The target is the EIF2a-like PKR inhibitor from Chordopoxvirinae: MSRKSDLAFCYVFPEIDELTKGIVILKNGELYVKLIDYGLDGFIVDYWNVNQERFEKIRKKLVGKVIKVKVIRTDKVKGYIDVRKVTSI

The starting nanobody, numbered sequentially along its chain: EVQLVESGGGVVQPGGSLRLSCAASGFTVSEYIMYWYRQAAGIERELIARIDSNGIILYVDSVKGRFTISRDNSENTMYLQMNSLRAEDTGLYYCAKATGKEPGRLDRIWGQGTLVTVSS

Structure prediction before any mutation:
């Protein structure tokens, strides 16, 4: 999202349980999705229990891809968004 | 009351070693996902390693082969052994605890950090 002027806009956060899409990025050693409709980054929670080799495969597969996610938690003060990957199958 | 207290930070020369400790109270370390993060000045905290309740470990590429995460259940303490330290390892090191089964960035409980400085 780009701003044409410095109007006093509040950032729009996604709603809890909203389905949205974004581009997977590697940020600070962790997988995030850059949410296309919001210009904010969501932390992808799905990979909490994967080992090193599995994580490297997931990273190679997903970074740069557009995926659909569900928003599960937000913190508007800190700007954090947690998302879960939506599986098409 | 859940508390995490990091210790073991200090000043070392490049190539040196340090062992960090994360003493936990109010919960059992082996029952939760535990993390080490570090923060260099002016940037966000970055994950460096994690260990889950089954002992599954992940390291980020920059520390893999040099750092070892472990825990001692009798002391309720997690450790980070840091070998072959480099200047870019300088920063404030935090341990963290996951609060739930699907941990996210929002679900972390943090210690206060311990400073590691790698300089000649």
């Amino acid at each position: 999202m780009s701003r044409k002027s410095d109007l006093a806009f509040c950032y729009v956060f996604p709603e809890i349980d909203e389905l949205t899409k974004g581009i997977v990025i590697l940020k600070n050693g962790e997988l995030y999705v850059k949410l296309i409709d919001y210009g904010l980054d969501g932390f992808i929670v799905d990979y909490w229990n994967v080992n090193q080799e599995r994580f490297e495969k997931i990273r190679k597969k997903l970074v740069g891809k557009v995926i659909k996610v569900k928003v599960i938690r937000t913190d508007k003060v800190k700007g954090y968004i947690d998302v879960r990957k939506v599986t098409s199958i | 009351e859940v508390q995490l207290v990091e210790s073991g930070g200090g000043v070392v020369q490049p190539g040196g070693s340090l062992r960090l400790s994360c003493a936990a109270s109010g919960f059992t370390v082996s029952e939760y996902i535990m993390y080490w993060y570090r923060q260099a000045a002016g940037i966000e905290r970055e994950l460096i390693a994690r260990i889950d309740s089954n002992g599954i470990i992940l390291y980020v590429d920059s520390v893999k082969g040099r750092f070892t995460i472990s825990r001692d259940n009798s002391e309720n303490t997690m450790y980070l052994q840091m070998n072959s330290l480099r200047a870019e390892d300088t920063g404030l090191y935090y341990c963290a605890k996951a609060t739930g089964k699907e941990p996210g960035r929002l679900d972390r409980i943090w210690g206060q950090g311990t400073l590691v400085t790698v300089s000649s």

All structures and outcomes here were computed, not measured in an experiment.

## Mutant 1: Asp52 to Pro

Asp52, in the binder's CDR2 loop, only grazed target Asn49. Following its swap to Pro, the target was predicted to be bound worse than by the starting design, which remained the running best. The mutant could not be placed confidently on the target. So faint a contact hardly explains the loss, but proline may have distorted the loop.

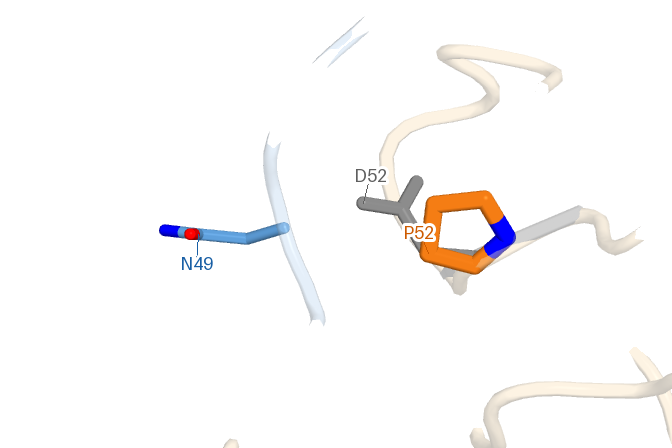
Asp52 to Pro, overlaid on the earlier pose near target Asn49, with the old side chain gray, the new one orange and the target blue. Only one of the repeated predictions is pictured each time, with dashes for its possible hydrogen bonds; a bond that most other predictions lack is treated as absent in the text.

## Mutant 2: Gly104 to Ala

Gly104 in CDR3 brushed target Phe43, Val45, Arg73 and Asp82. With Ala engineered in, the binder was expected to be a looser partner. No reliable pose emerged. There may be no room for a methyl group here, or the loop may need a bend that glycine makes most easily.

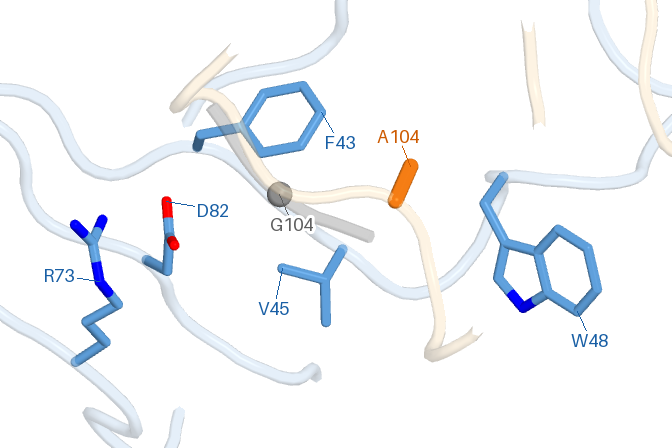
Gly104 to Ala among target Phe43, Val45, Trp48, Arg73 and Asp82.

## Mutant 3: Pro103 to Ser

Pro103 in CDR3 rested against target Trp48. Predicted binding by the Ser variant trailed far behind that of the running best, and its placement was uncertain. Proline stacks well on aromatic rings and stiffens a loop, and small, polar serine probably gave up both advantages.

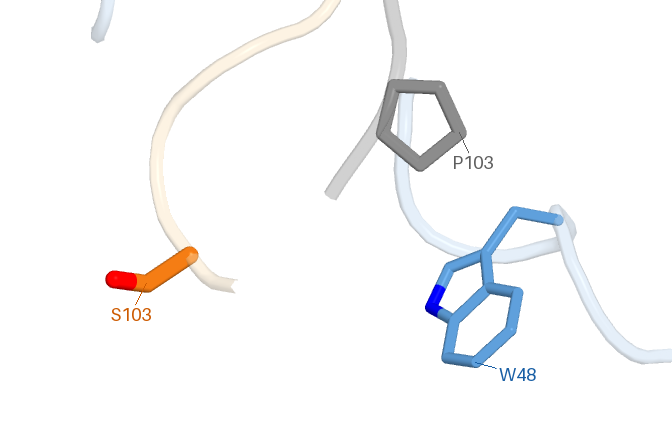
Pro103 to Ser, overlaid on the earlier pose beside target Trp48.

## Mutant 4: Ile33 to Phe

Ile33 in CDR1 also leaned on target Trp48. After its swap to Phe, the target was predicted to be held less well than by the running best. The complex could not be modelled with confidence, though a bulky ring might plausibly crowd the tryptophan.

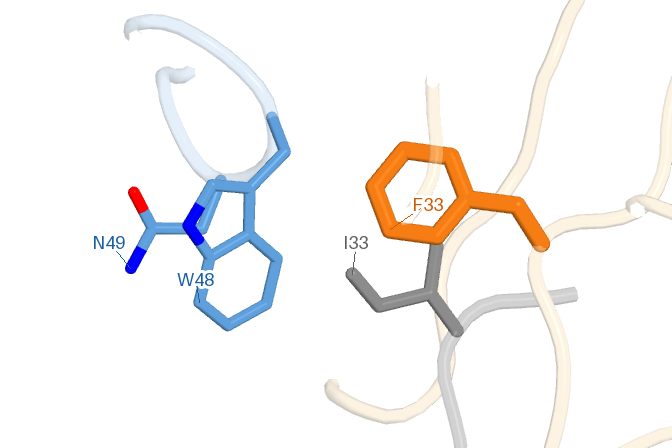
Ile33 to Phe near target Trp48 and Asn49.

## Mutant 5: Glu102 to Arg

Glu102 in CDR3 formed a salt bridge with target Arg84 and a backbone hydrogen bond to target Arg73. With Arg in its place, the binder was expected to be an essentially unchanged partner, and the swap was not kept.

The backbone bond survived, and the new side chain lay against target Arg84 despite their like charges. Either that packing compensated or the salt bridge had been worth little.

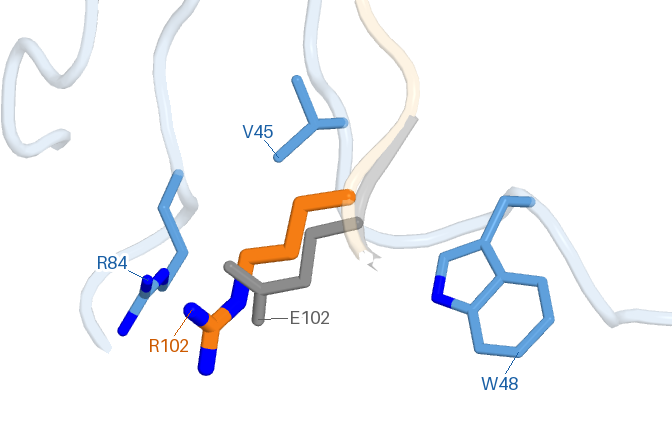
Glu102 to Arg with target Val45, Trp48 and Arg84.

## Mutant 6: Leu106 to Ile

Leu106 in CDR3 sat on the target's strands, touching Arg73, Thr74, Asp75, Tyr80 and Asp82. Modelled binding by the Ile variant surpassed that of the running best, and it became the new running best.

Ile106 kept those neighbours and added target Ile81, while binder Glu102 came to rest on target Ile72. Isoleucine branches closer to the backbone than leucine, a shape that probably fits this patch better.

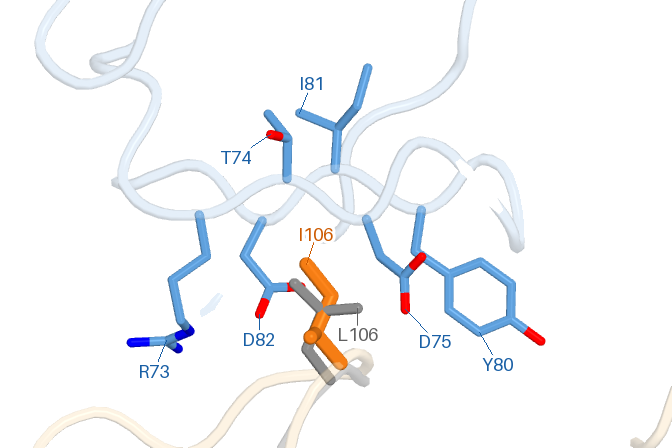
Leu106 to Ile against target Arg73, Thr74, Asp75, Tyr80, Ile81 and Asp82.

## Mutant 7: Tyr59 to Arg

Tyr59 in CDR2 hydrogen-bonded through its backbone to target Gln52. Following the swap to Arg, the target was predicted to be bound worse than by the running best. That bond remained, although binder Glu102 lost touch with target Ile72. The contacts at the swapped position do not explain the result.

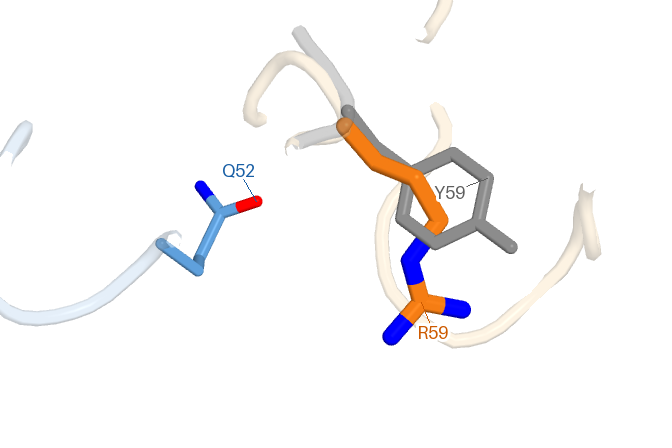
Tyr59 to Arg beside target Gln52.

## Mutant 8: Ile33 to His

Binder Ile33, lying against target Trp48, was swapped to His. The target was expected to find this mutant a looser partner. Histidine still reached the tryptophan, but the contact between binder Glu102 and target Ile72 disappeared. Together with the Phe result, this suggests that a flat ring suits the position less than a branched aliphatic group.

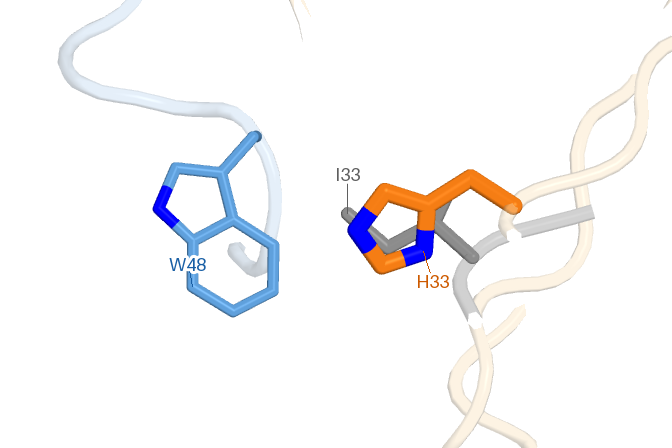
Ile33 to His next to target Trp48.

## Mutant 9: Pro103 to Glu

Glu replaced binder Pro103, the CDR3 residue nestled against target Trp48. Computed binding fell far short of that of the running best, and no trustworthy pose was found. A flexible, charged side chain is probably a poor substitute for a rigid, nonpolar ring beside tryptophan.

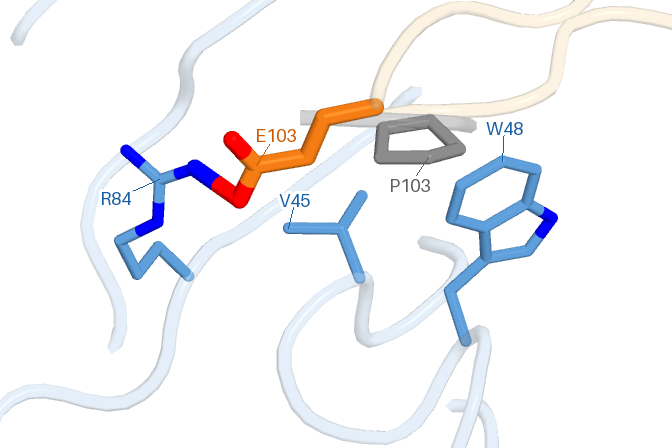
Pro103 to Glu with target Val45, Trp48 and Arg84.

## Mutant 10: Arg105 to Ile

In the running best, Arg105 of CDR3 made a salt bridge with target Glu30, lay against target Phe43 and Tyr80, and hydrogen-bonded through its backbone to target Asp82. Following its swap to Ile, the target was predicted to be bound far better. This mutant, carrying Ile105 and Ile106, became the running best.

Isoleucine gave up the salt bridge but kept the aromatic neighbours and the backbone bond. A compact hydrophobic group likely suits those rings better than arginine, whose charge is costly to shield from water.

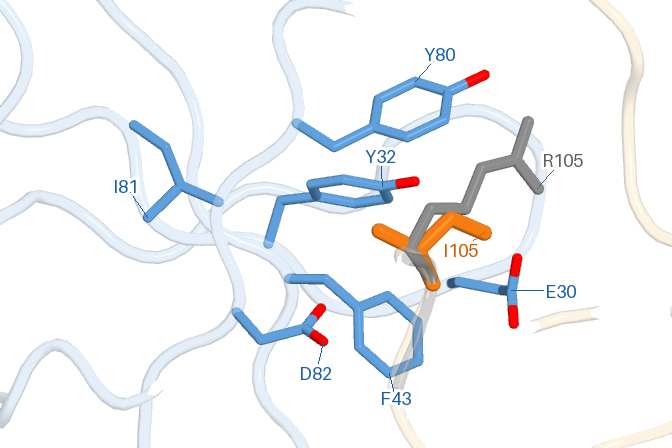
Arg105 to Ile among target Glu30, Tyr32, Phe43, Tyr80, Ile81 and Asp82.

## Mutant 11: Ile33 to Val

Binder Ile33, the CDR1 contact with target Trp48, was trimmed to Val. The target was expected to find this an about equally good partner, and Ile33 stayed. Valine still touched the tryptophan, and binder Asp52 now settled against it too. Isoleucine's extra carbon seems dispensable here.

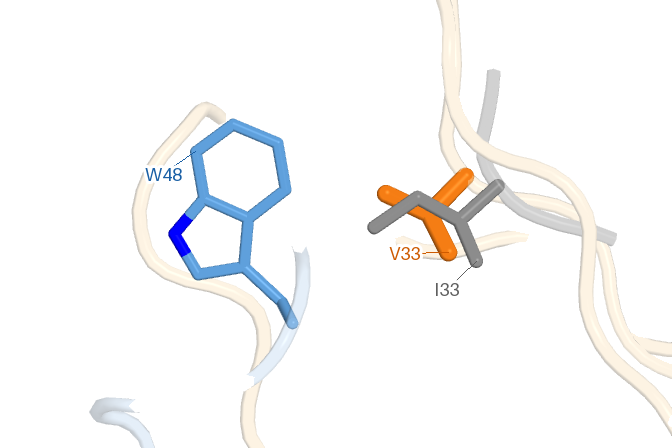
Ile33 to Val beside target Trp48.

## Mutant 12: Ile106 to Arg

Binder Ile106 covered target Arg73, Thr74, Asp75, Tyr80, Ile81 and Asp82, and by now its backbone also hydrogen-bonded to that last residue. Predicted binding by the Arg variant lagged far behind that of the running best, with no dependable pose. Despite the nearby aspartates, arginine was probably too long for the site.

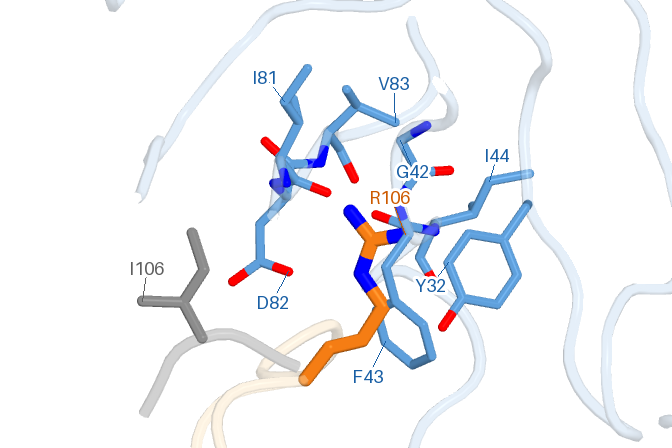
Ile106 to Arg, overlaid on the earlier pose with target residues including Tyr32, Phe43, Ile81 and Asp82.

## Mutant 13: Ile105 to Asn

Binder Ile105 touched target Phe43 and Tyr80, with its backbone bonded to target Asp82. After the swap to Asn, the target was predicted to be bound far worse than by the running best.

Asparagine kept the Phe43 contact and the backbone bond, and it added a hydrogen bond to target Tyr32, but it let go of Tyr80. Elsewhere, binder Asp107 gained a salt bridge with target Lys78, while hydrogen bonds were lost from binder Glu44 and Leu47 to target Asn28, and from binder Arg50 to target Val50. The new polar contacts apparently could not repay the lost packing and wider disruption.

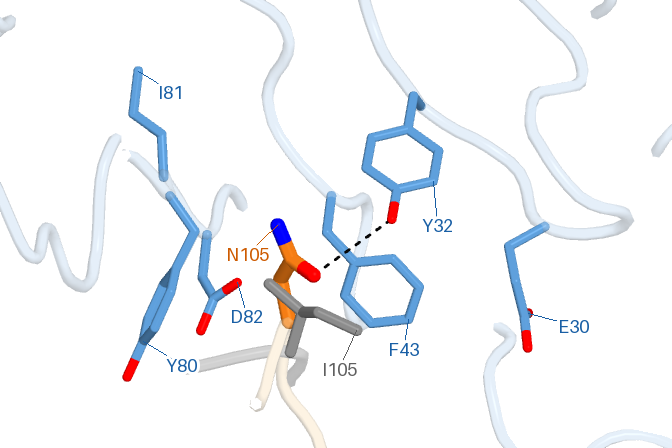
Ile105 to Asn among target Glu30, Tyr32, Phe43, Tyr80, Ile81 and Asp82.

## Mutant 14: Arg50 to Leu

Arg50 in CDR2 lay along target Trp48 and hydrogen-bonded to the backbone of target Tyr47, Trp48 and Val50. With Leu engineered in, the binder was expected to be a much looser partner. Its position on the target was unresolved. Leucine's side chain cannot donate hydrogen bonds, so the grip on this target loop was probably lost.

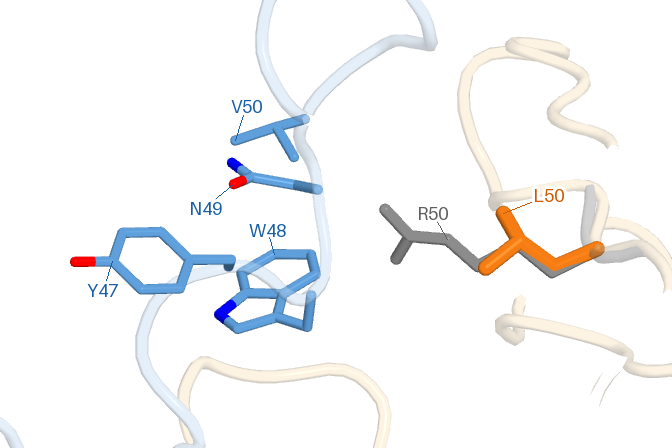
Arg50 to Leu, overlaid on the earlier pose with target Tyr47, Trp48, Asn49 and Val50.

## Mutant 15: Ile106 to Val

Binder Ile106, spanning the target strands from Arg73 to Asp75 and from Tyr80 to Asp82, was shortened to Val. Computed binding exceeded that of the running best, and Val106 was carried forward with Ile105.

Valine no longer reached target Asp75 but retained the other contacts, including the backbone bond to target Asp82. It shares isoleucine's beta branching, which favors an extended backbone, and its smaller size may let the loop sit more comfortably.

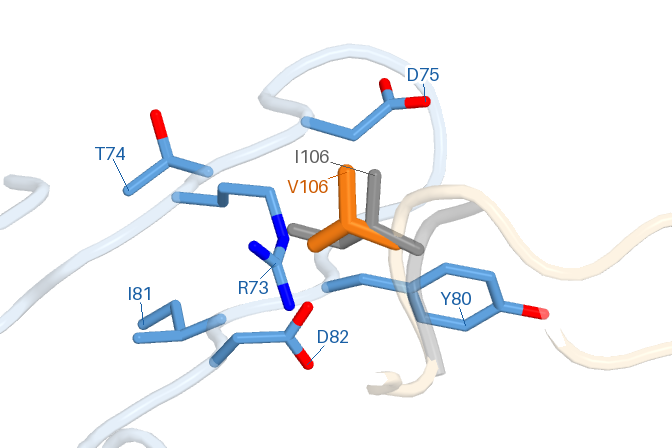
Ile106 to Val with target Arg73, Thr74, Asp75, Tyr80, Ile81 and Asp82.

## Mutant 16: Val106 to Leu

Binder Val106 touched target Arg73, Thr74, Tyr80, Ile81 and Asp82. Following a swap back to Leu, the target was predicted to be bound far worse than by the running best.

Leucine regained target Asp75 but lost target Ile81, and binder Glu102 left target Ile72. Binder Asp107 pressed against target Arg73 and came near the like charge of target Asp82. Leucine's more distant branch point probably nudged the loop into a poorer fit.

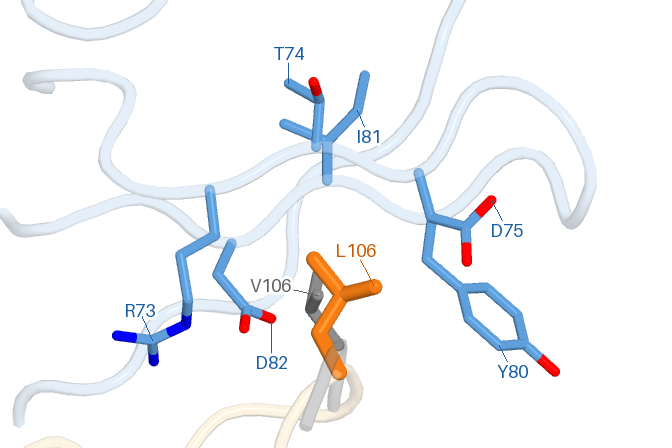
Val106 to Leu with target Arg73, Thr74, Asp75, Tyr80, Ile81 and Asp82.

## Mutant 17: Ile105 to Pro

Binder Ile105 combined contacts to target Phe43 and Tyr80 with a backbone hydrogen bond to target Asp82. With Pro there, the target was expected to find the binder a far looser partner.

The aromatic contacts persisted, but the bond vanished. Binder Val106 traded target Ile81 for Asp75, and binder Glu102 lost target Ile72. Proline has no backbone NH to donate, which likely accounts for much of the damage.

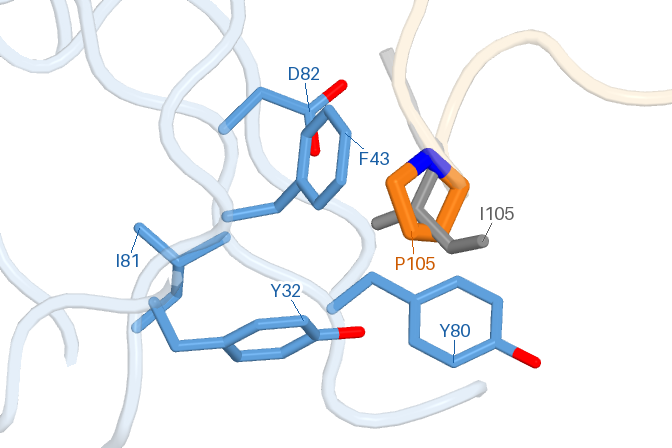
Ile105 to Pro among target Tyr32, Phe43, Tyr80, Ile81 and Asp82.

## Mutant 18: Arg50 to Leu

Binder Arg50, still lying on target Trp48 and bonded to that loop's backbone, was again swapped to Leu, now alongside Val106. Predicted binding trailed that of the running best by a wide margin, and no convincing pose emerged. The change in CDR3 apparently could not cover for arginine's hydrogen bonds.

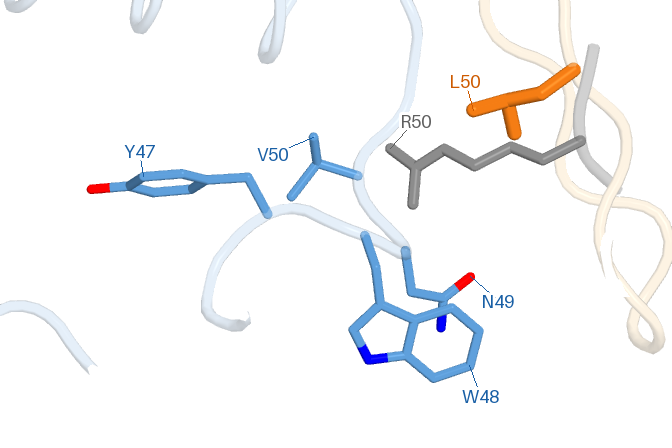
Arg50 to Leu near target Tyr47, Trp48, Asn49 and Val50.

## Mutant 19: Pro103 to Met

Binder Pro103 still sat against target Trp48. Following its swap to Met, the target was predicted to be bound much more weakly than by the running best, and the pose was uncertain. Since a nonpolar replacement also fared badly, as Ser and Glu had, proline's shape and rigidity probably matter more than greasiness alone.

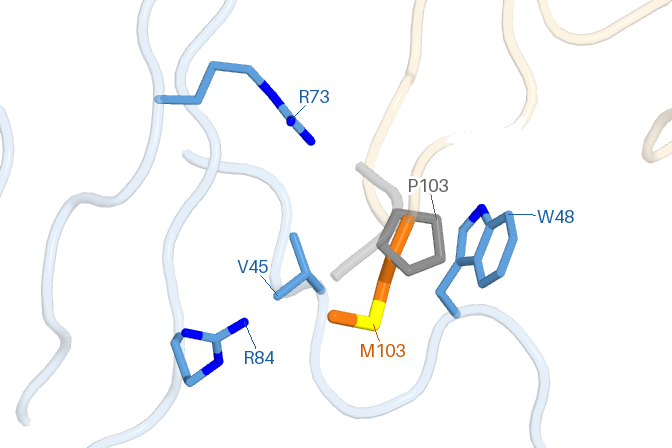
Pro103 to Met with target Val45, Trp48, Arg73 and Arg84.

## What this target wants

The best design overall was mutant 15, predicted to bind far better than the start. It differed from the start by Arg105 to Ile and Leu106 to Val.

Its sequence: EVQLVESGGGVVQPGGSLRLSCAASGFTVSEYIMYWYRQAAGIERELIARIDSNGIILYVDSVKGRFTISRDNSENTMYLQMNSLRAEDTGLYYCAKATGKEPGIVDRIWGQGTLVTVSS

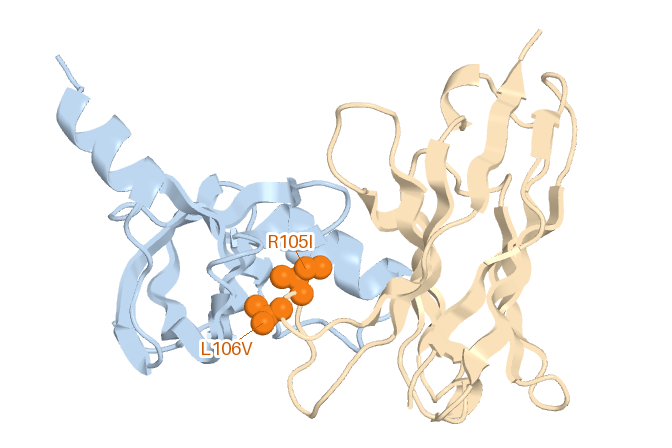
The final complex, with the target pale blue, the binder pale orange and the swapped side chains, Ile105 and Val106, as orange spheres.

The predictions favor a CDR3 that lays compact hydrophobic side chains on the target's strands and hydrogen-bonds through its backbone to target Asp82. Binder position 105 did best with Ile against target Phe43 and Tyr80, far ahead of Arg, Asn or Pro. Binder position 106 preferred a small, beta-branched residue, with Val ahead of Ile, and both ahead of Leu and Arg.

Around target Trp48, they favor keeping binder Pro103 against the ring, Arg50 for its bonds to the loop backbone, and Ile or Val at position 33 in preference to Phe or His. They also favor binder Gly104 over Ala, Asp52 over Pro and Tyr59 over Arg, for less certain reasons. The salt bridges from binder positions 102 and 105 appeared expendable, so the predictions argue against giving up a snug fit or a backbone hydrogen bond just to gain a charge pair.